# Shaping an antibody against bacterial nitrite reductase

A tryptophan sits in a glycine-rich loop of bacterial nitrite reductase [NAD(P)H], flanked by helices bearing aromatic and charged side chains. This patch is the target of an antibody Fv. All structures and binding effects described here are computed, not measured.

Target sequence: MNDDDHVCLCFHVTRHKVMQFIRAERPKKASQLSECYGAGTGCGWCRPFLEKMMQESDPAEAELPEASVYAKERATYRQK

Starting antibody: VH: QVQLQESGPGLVKPSETLSLTCTVSGFSVSVSFLHWVRQAPGKGLEWLGVIFLLGITYYNTPFTSRLTISVDTSKNQFSLKLSSVTAADTAVYYCARDDDENEVHWGQGTLVTVSS VL: EIVLTQSPDFQSVTPKEKVTITCRASQSASYFVHWYQQKPDQSPKLLIKHASTLLSGIPSRFSGSGSGTDFTLTINSLEAEDAATYYCQQDDWSSWTFGQGTKLEIK

Structure prediction before any mutation:
């Protein structure tokens, strides 16, 4: 996943915006990323991946799926 | 209709591994947030961990060295293994599904006694 | 690590009276707090989601309020069937935390 790809597809929040929020605001819990343009508050798909970004010392080091795989798996998740 | 049911041995010896299975119907384990929670007799609820899509797991800190949560998609089941048990691990164990839209669905619970 | 502290631990109440249970979080939980009811030998039952959203099928005498660190469950006219233990729960998406519980008994 590239910096301009959306980690939160519900609200179009990019990986870059989430990385900058974590670096600047130093949230202690993944649910505090809701202050980053509502990330994680939509369908819930991105929540495990937002936690991955929170667990790294630098959020850029979180291994997220390639953007097309990410969107495809989200589509499967939403069909539940 | 969404249903979850815990199964496994009701009695486990100290130092052994506690192993439980949650069998589910009305939904797929592959598209759900699936939790294990326990409750010691007369005590409160204690969250153990969660498994997500793609096998991503998060465990409550005291359990990270002893706990494994896994899925078997072919059987529509997910499982708990807790190693090196003691009497403190005696509890009712629940599996739960978090459907972010409306509800959390719980199994009936199964009592596991660790005899000391 | 977030800690949820409920108050009171135990309360014996007369039917038809108002009951208030509080939940205090050690750090902000925003609105990601839920309330459960658990009767003896039963699984927990979700009553209120996201601090104040009453689930379908839950009686209107139950309500919830709060955000940030202070949350309240209210039962406006207690009924005998409401005798149970009540838990607040913080949902931090990748983890759950429960309060220690509040046991209500009917006099």
């Amino acid at each position: 996943m590239n910096d301009d790809d959306h980690v939160c597809l519900c609200f179009h929040v990019t990986r870059h915006k989430v990385m900058q929020f974590i670096r600047a605001e130093r949230p202690k819990k993944a649910s505090q990323l809701s202050e980053c343009y509502g990330a994680g508050t939509g369908c819930g798909w991105c929540r495990p991946f937002l936690e991955k970004m929170m667990q790294e010392s630098d959020p850029a080091e979180a291994e997220l799926p390639e953007a097309s795989v990410y969107a495809k798996e989200r589509a499967t998740y939403r069909q539940k | 209709q969404v249903q979850l049911q815990e199964s496994g041995p009701g009695l486990v010896k100290p130092s052994e591994t506690l192993s439980l299975t949650c069998t589910v119907s009305g939904f797929s384990v592959s598209v759900s947030f699936l939790h294990w929670v326990r409750q010691a007799p007369g005590k409160g609820l204690e969250w153990l961990g969660v498994i997500f899509l793609l096998g991503i797991t998060y465990y409550n800190t005291p359990f990270t060295s002893r706990l494994t949560i896994s899925v078997d998609t072919s059987k529509n089941q997910f499982s708990l293994k807790l190693s090196s048990v003691t009497a403190a691990d005696t509890a009712v164990y629940y599996c739960a599904r978090d459907d972010d839209e409306n509800e959390v669905h719980w199994g009936q619970g199964t009592l596991v006694t660790v005899s000391s | 690590e977030i800690v949820l502290t409920q108050s009171p631990d135990f309360q014996s109440v007369t039917p038809k009276e108002k009951v208030t249970i509080t939940c205090r979080a050690s750090q902000s939980a925003s609105y990601f707090v839920h309330w459960y009811q658990q009767k003896p030998d039963q699984s927990p039952k979700l009553l209120i989601k996201h601090a104040s959203t009453l689930l379908s099928g839950i009686p209107s005498r139950f309500s919830g309020s709060g955000s940030g660190t202070d949350f309240t469950l209210t039962i406006n006219s207690l009924e005998a069937e409401d005798a149970a233990t009540y838990y607040c729960q913080q949902d931090d998406w990748s983890s759950w935390t429960f309060g220690q519980g509040t046991k209500l008994e009917i006099k």

Numbering is sequential along each chain. Each mutant is built on, and compared with, the best design so far, called the baseline.

## The heavy-chain and light-chain loops

Problem: What does heavy-chain F52→Y do in CDR-H2?

Solution: The mutant is predicted to bind worse. Phenylalanine rests against target P48, whereas tyrosine yields no reliable pose. The added hydroxyl may be hard to accommodate there.

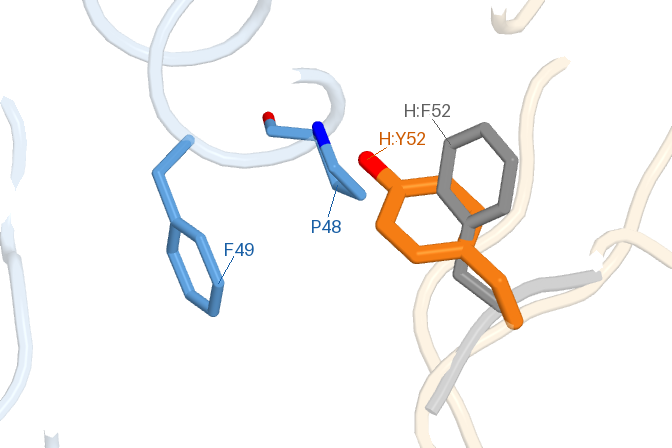
Heavy-chain F52→Y is overlaid on the earlier pose, with the old side chain gray, the new one orange, and target P48 and F49 blue. Throughout, dashed lines are the polar contacts of just the one model drawn; some don't hold up in repeat predictions, and the text doesn't count them.

Problem: How does light-chain S28→Y fare in CDR-L1?

Solution: The prediction hardly moves, and serine stays. Both residues only graze target Q32, so the ring apparently finds little to hold.

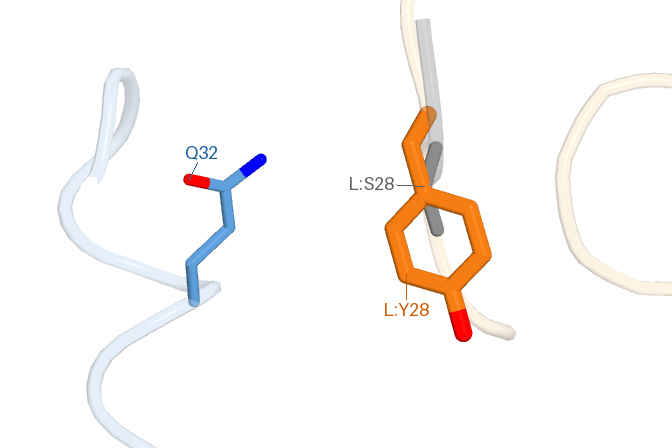
Light-chain S28→Y is shown beside target Q32.

Problem: What follows from light-chain D92→E and W93→E in CDR-L3?

Solution: The pair is strongly disfavored by the calculation. In the baseline, aspartate forms a salt bridge with target K29 and hydrogen-bonds to S31, while tryptophan covers target A30, S31, S34, G40 and R47. The mutant cannot be placed confidently, and neither change can be blamed alone.

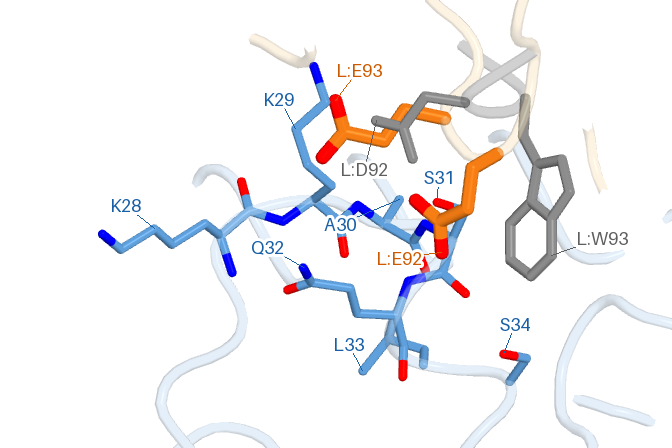
Light-chain D92→E and W93→E are overlaid on the earlier pose, along target K28 to S34.

Problem: What about heavy-chain V31→E with F33→V in CDR-H1?

Solution: This mutant comes out far behind in the prediction, with no dependable pose. The original valine touches target T76 and K80, and the phenylalanine meets target P48 and Y77. Lost nonpolar packing is a plausible cause.

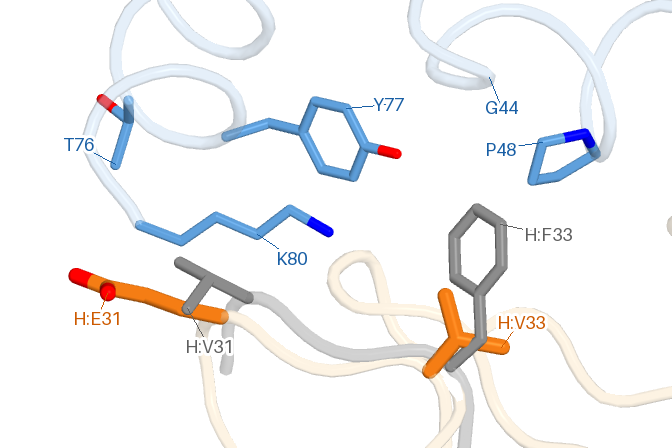
Heavy-chain V31→E and F33→V are overlaid on the earlier pose, near target P48, T76, Y77 and K80.

Problem: Does heavy-chain Y58→F matter in CDR-H2?

Solution: Predicted binding is about the same, so tyrosine remains. Hydrogen bonds to the target backbone at P48 and K52 vanish, but the ring still lies against target P48, E51 and Q55. The hydroxyl seems dispensable.

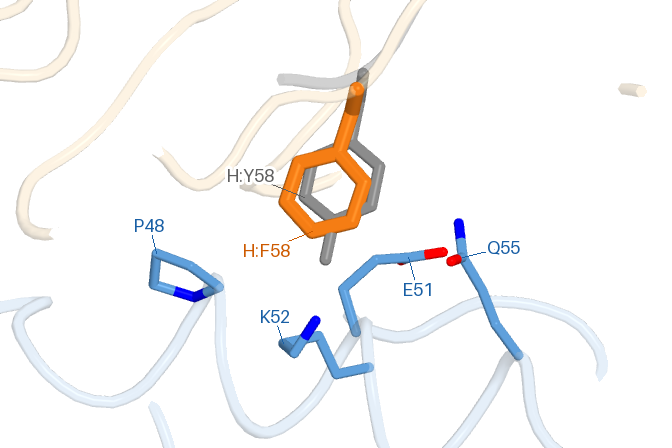
Heavy-chain Y58→F is shown with target P48, E51, K52 and Q55.

## CDR-H3 and the surrounding loops

Problem: What happens with heavy-chain D98→N in CDR-H3?

Solution: The modelled interface improves greatly, and this becomes the baseline. Aspartate has no lasting target contact, and asparagine only brushes target R47 and Y77. The pose shifts, however: heavy-chain F52, L53 and D100 gain contact with target W45, F49 and C43, respectively, while heavy-chain V31 and I56 lose some packing. Removing the charge may help indirectly, by letting the loops settle differently.

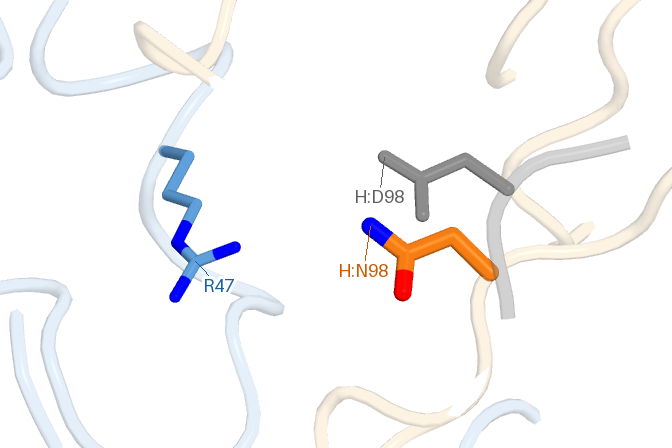
Heavy-chain D98→N is shown near target R47.

Problem: How does CDR-H1 respond to heavy-chain F33→Y?

Solution: The calculation finds little difference, and phenylalanine stays. Either ring contacts target G44, P48 and Y77. Tyrosine adds a hydrogen bond to the G44 backbone, which may only repay the cost of taking its hydroxyl out of water.

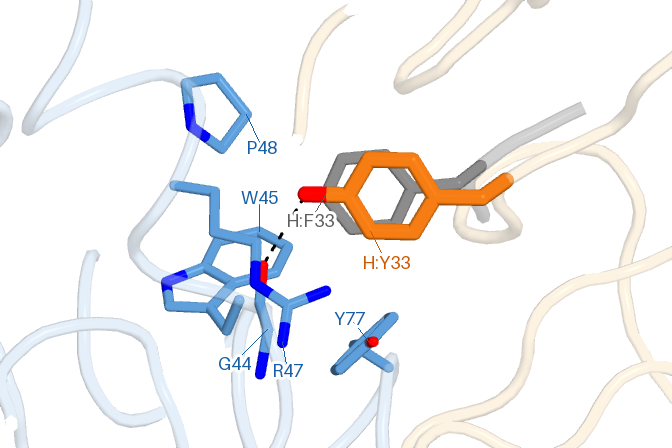
Heavy-chain F33→Y is shown among target G44, W45, P48 and Y77.

Problem: What does light-chain Q27→W do in CDR-L1?

Solution: The mutant is level in the prediction and is not kept. Glutamine skims target K29, while tryptophan makes no persistent contact despite its size.

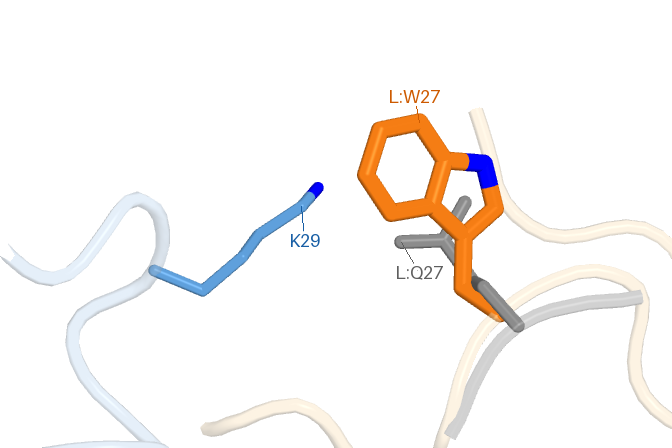
Light-chain Q27→W is shown beside target K29.

Problem: And light-chain S94→Y in CDR-L3?

Solution: The modelled interaction gets much weaker. Serine scarcely reaches target E51, whereas tyrosine presses on target P48 and E51 and hydrogen-bonds to the R47 backbone. Yet heavy-chain F52 loses target W45, and light-chain W93 loses target S34. The bulky ring may gain its contacts by disturbing its neighbours.

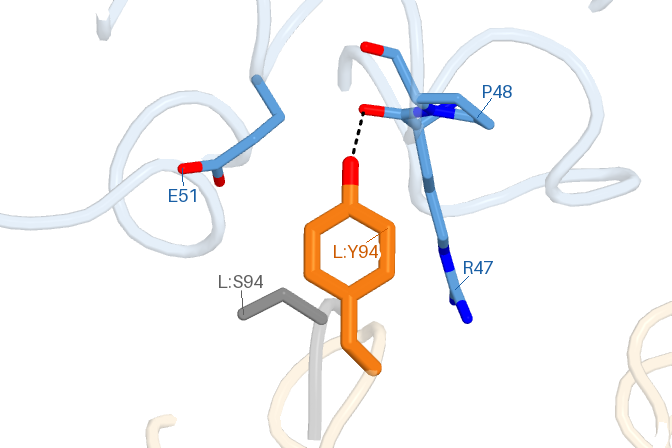
Light-chain S94→Y is shown with target R47, P48 and E51.

Problem: What is the effect of heavy-chain R97→A in CDR-H3?

Solution: It is predicted to bind far worse. Arginine only brushes target Y77, and alanine has no stable contact. Elsewhere, heavy-chain V31 loses target T76, and heavy-chain F33 loses target G44 and Y77, suggesting that arginine helps position CDR-H1.

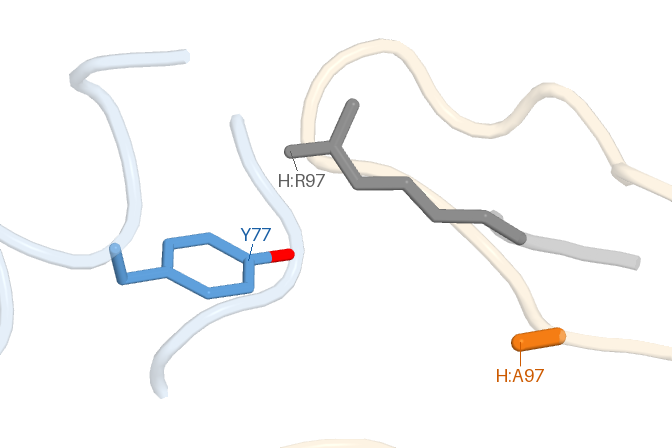
Heavy-chain R97→A is shown near target Y77.

Problem: How does heavy-chain D100→N fare in the same loop?

Solution: It is disfavored by the calculation. Aspartate forms salt bridges with target R78 and K80. Asparagine keeps touching target Y77 and R78 and hydrogen-bonds to the R78 backbone, but that apparently cannot make up for the lost bridges and contact with target C43.

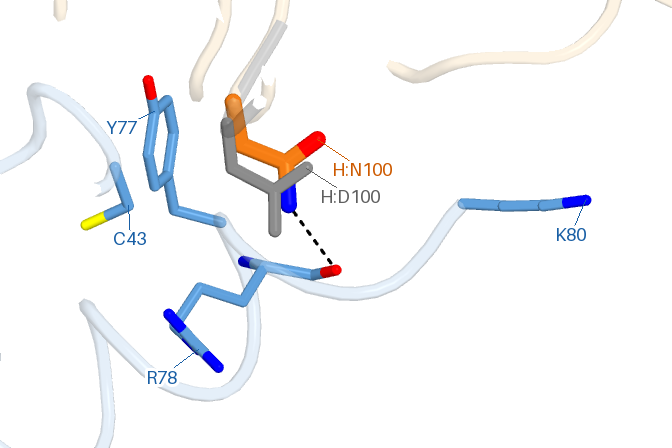
Heavy-chain D100→N is shown with target C43, Y77, R78 and K80.

## Around target C43, W45 and F49

Problem: What comes of heavy-chain L53→P in CDR-H2 with heavy-chain N102→L in CDR-H3?

Solution: The pair comes out ahead in the prediction and joins the baseline. Proline keeps contact with target W45 but gives up F49, while heavy-chain L54 picks up target F49 and P65. At heavy-chain position 102, hydrogen bonds to target R47 and the G42 backbone give way to packing against C43 and R47. Nonpolar contact may suit this patch, though neither change is tested alone.

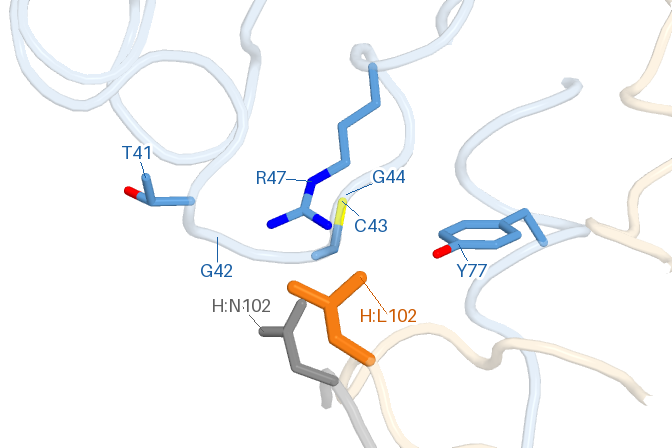
Heavy-chain N102→L is shown with target G42, C43 and R47.

Problem: What does heavy-chain L54→Y do in CDR-H2?

Solution: The modelled interaction gets stronger, and the change is carried forward. Tyrosine preserves leucine's contacts with target F49 and P65, and adds packing and a hydrogen bond with target E73. A ring with a polar tip seems to suit a nonpolar patch edged by an acid.

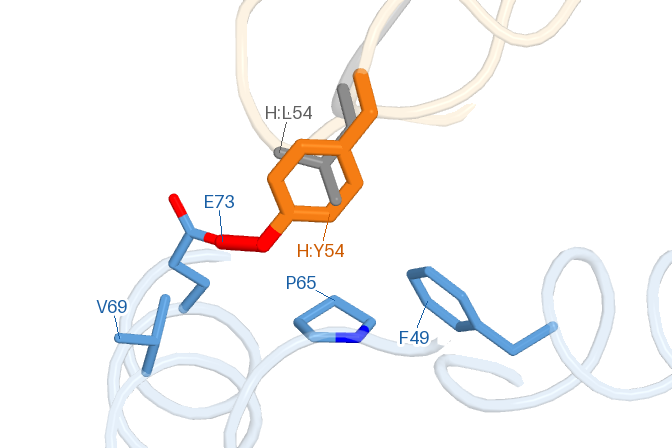
Heavy-chain L54→Y is shown among target F49, P65, V69 and E73.

## The flanks near target S31 and Y77

Problem: How does light-chain W93→Q fare in CDR-L3?

Solution: The modelled interface deteriorates sharply. Tryptophan spans target A30, S31, S34, G40, R47 and L50, whereas glutamine touches target K29 and hydrogen-bonds to the A30 backbone. Light-chain F32 also loses target S34 and T41. A slender polar side chain probably cannot fill the broad ring's place.

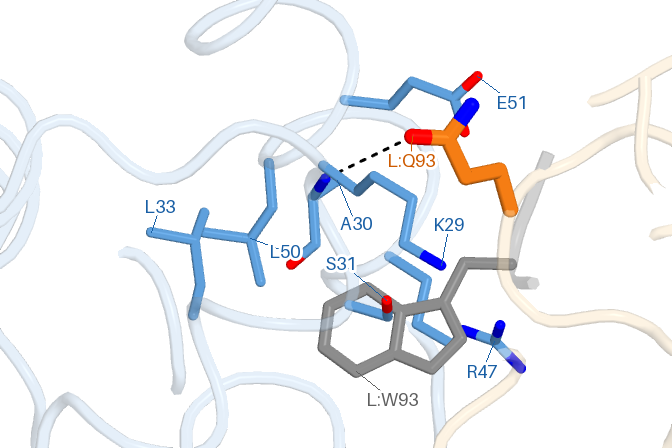
Light-chain W93→Q is shown with target K29, A30, S31, R47 and L50.

Problem: What if light-chain S28→D accompanies light-chain W93→Q?

Solution: The mutant is again predicted to bind far worse. Aspartate, like serine, uses its backbone to hydrogen-bond to target K29, and glutamine again forfeits tryptophan's packing. The CDR-L1 change offers no evident rescue.

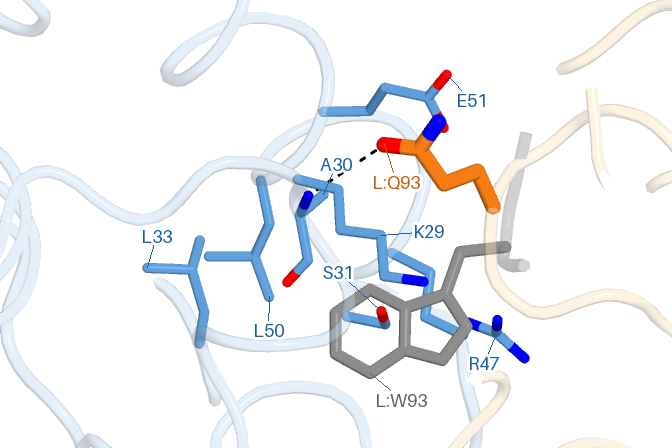
Light-chain W93→Q is shown near target K29, A30, R47 and E51.

Problem: What results from heavy-chain D100→Y with light-chain F32→P in CDR-L1?

Solution: The prediction is essentially unchanged, so the baseline stands. Tyrosine lies against target Y77, R78 and K80 without aspartate's salt bridges, and proline loses phenylalanine's contacts with target S31, S34 and T41. Ring packing may substitute for charge, but the contacts do not fully explain the tie.

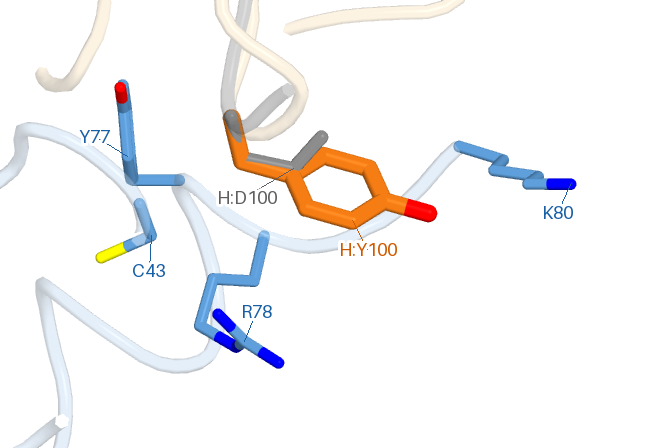
Heavy-chain D100→Y is shown with target C43, Y77, R78 and K80.

Problem: What does heavy-chain V31→K do in CDR-H1?

Solution: It comes out behind in the prediction. Valine nestles against target W45, E73, T76 and Y77. Lysine gains a salt bridge with E73 but loses T76 and Y77, and heavy-chain D100 loses its bridge to target K80. Compact packing seems worth more here than the new charge pair.

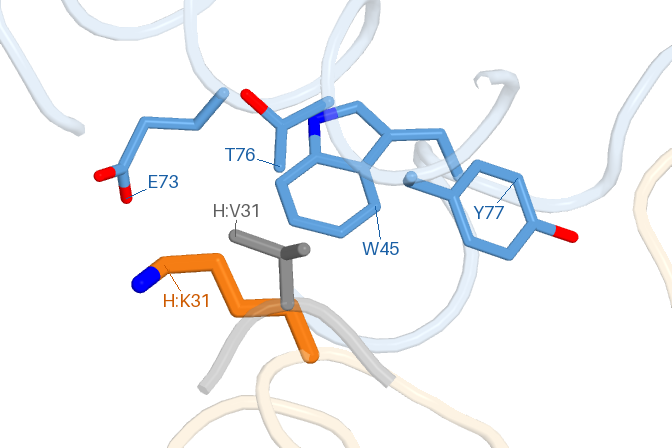
Heavy-chain V31→K is shown among target W45, E73, T76 and Y77.

## The whole interface

The best design carries heavy-chain L53→P, L54→Y, D98→N and N102→L, and is predicted to bind far better than the start.

Its sequence: VH: QVQLQESGPGLVKPSETLSLTCTVSGFSVSVSFLHWVRQAPGKGLEWLGVIFPYGITYYNTPFTSRLTISVDTSKNQFSLKLSSVTAADTAVYYCARNDDELEVHWGQGTLVTVSS VL: EIVLTQSPDFQSVTPKEKVTITCRASQSASYFVHWYQQKPDQSPKLLIKHASTLLSGIPSRFSGSGSGTDFTLTINSLEAEDAATYYCQQDDWSSWTFGQGTKLEIK

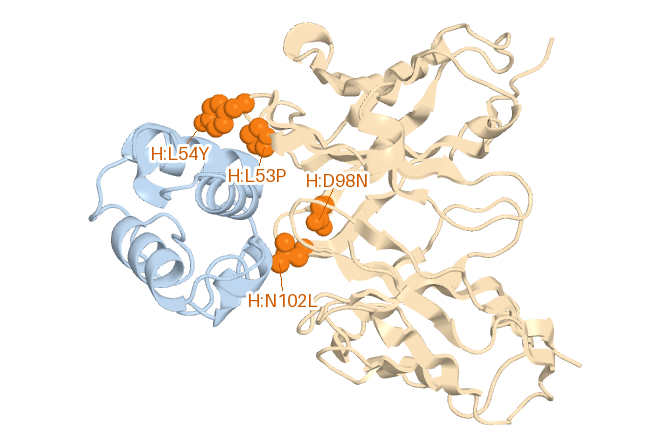
The final complex is shown with the target pale blue, the antibody pale orange, and side chains that differ from the start as orange spheres.

The predictions favor aromatic packing across this site: light-chain W93 between target A30 and R47, heavy-chain F33 and F52 around target P48, and heavy-chain Y54 linking target F49 to E73. Heavy-chain positions 33 and 58 accept either phenylalanine or tyrosine. Compact heavy-chain V31 suits target T76 and Y77, and heavy-chain P53 and L102 are favored as a pair.

In heavy-chain CDR-H3, the calculation prefers neutral N98 and retains R97, although neither makes much direct contact. Heavy-chain D100 is favored over asparagine beside target R78 and K80, and light-chain D91 and D92 pair with target R47 and K29.

The predictions argue against a polar replacement for light-chain W93, tyrosine at light-chain 94 or heavy-chain 52, lysine at heavy-chain 31, and trimming heavy-chain R97 to alanine. Large rings at light-chain 27 and 28 bring no predicted gain.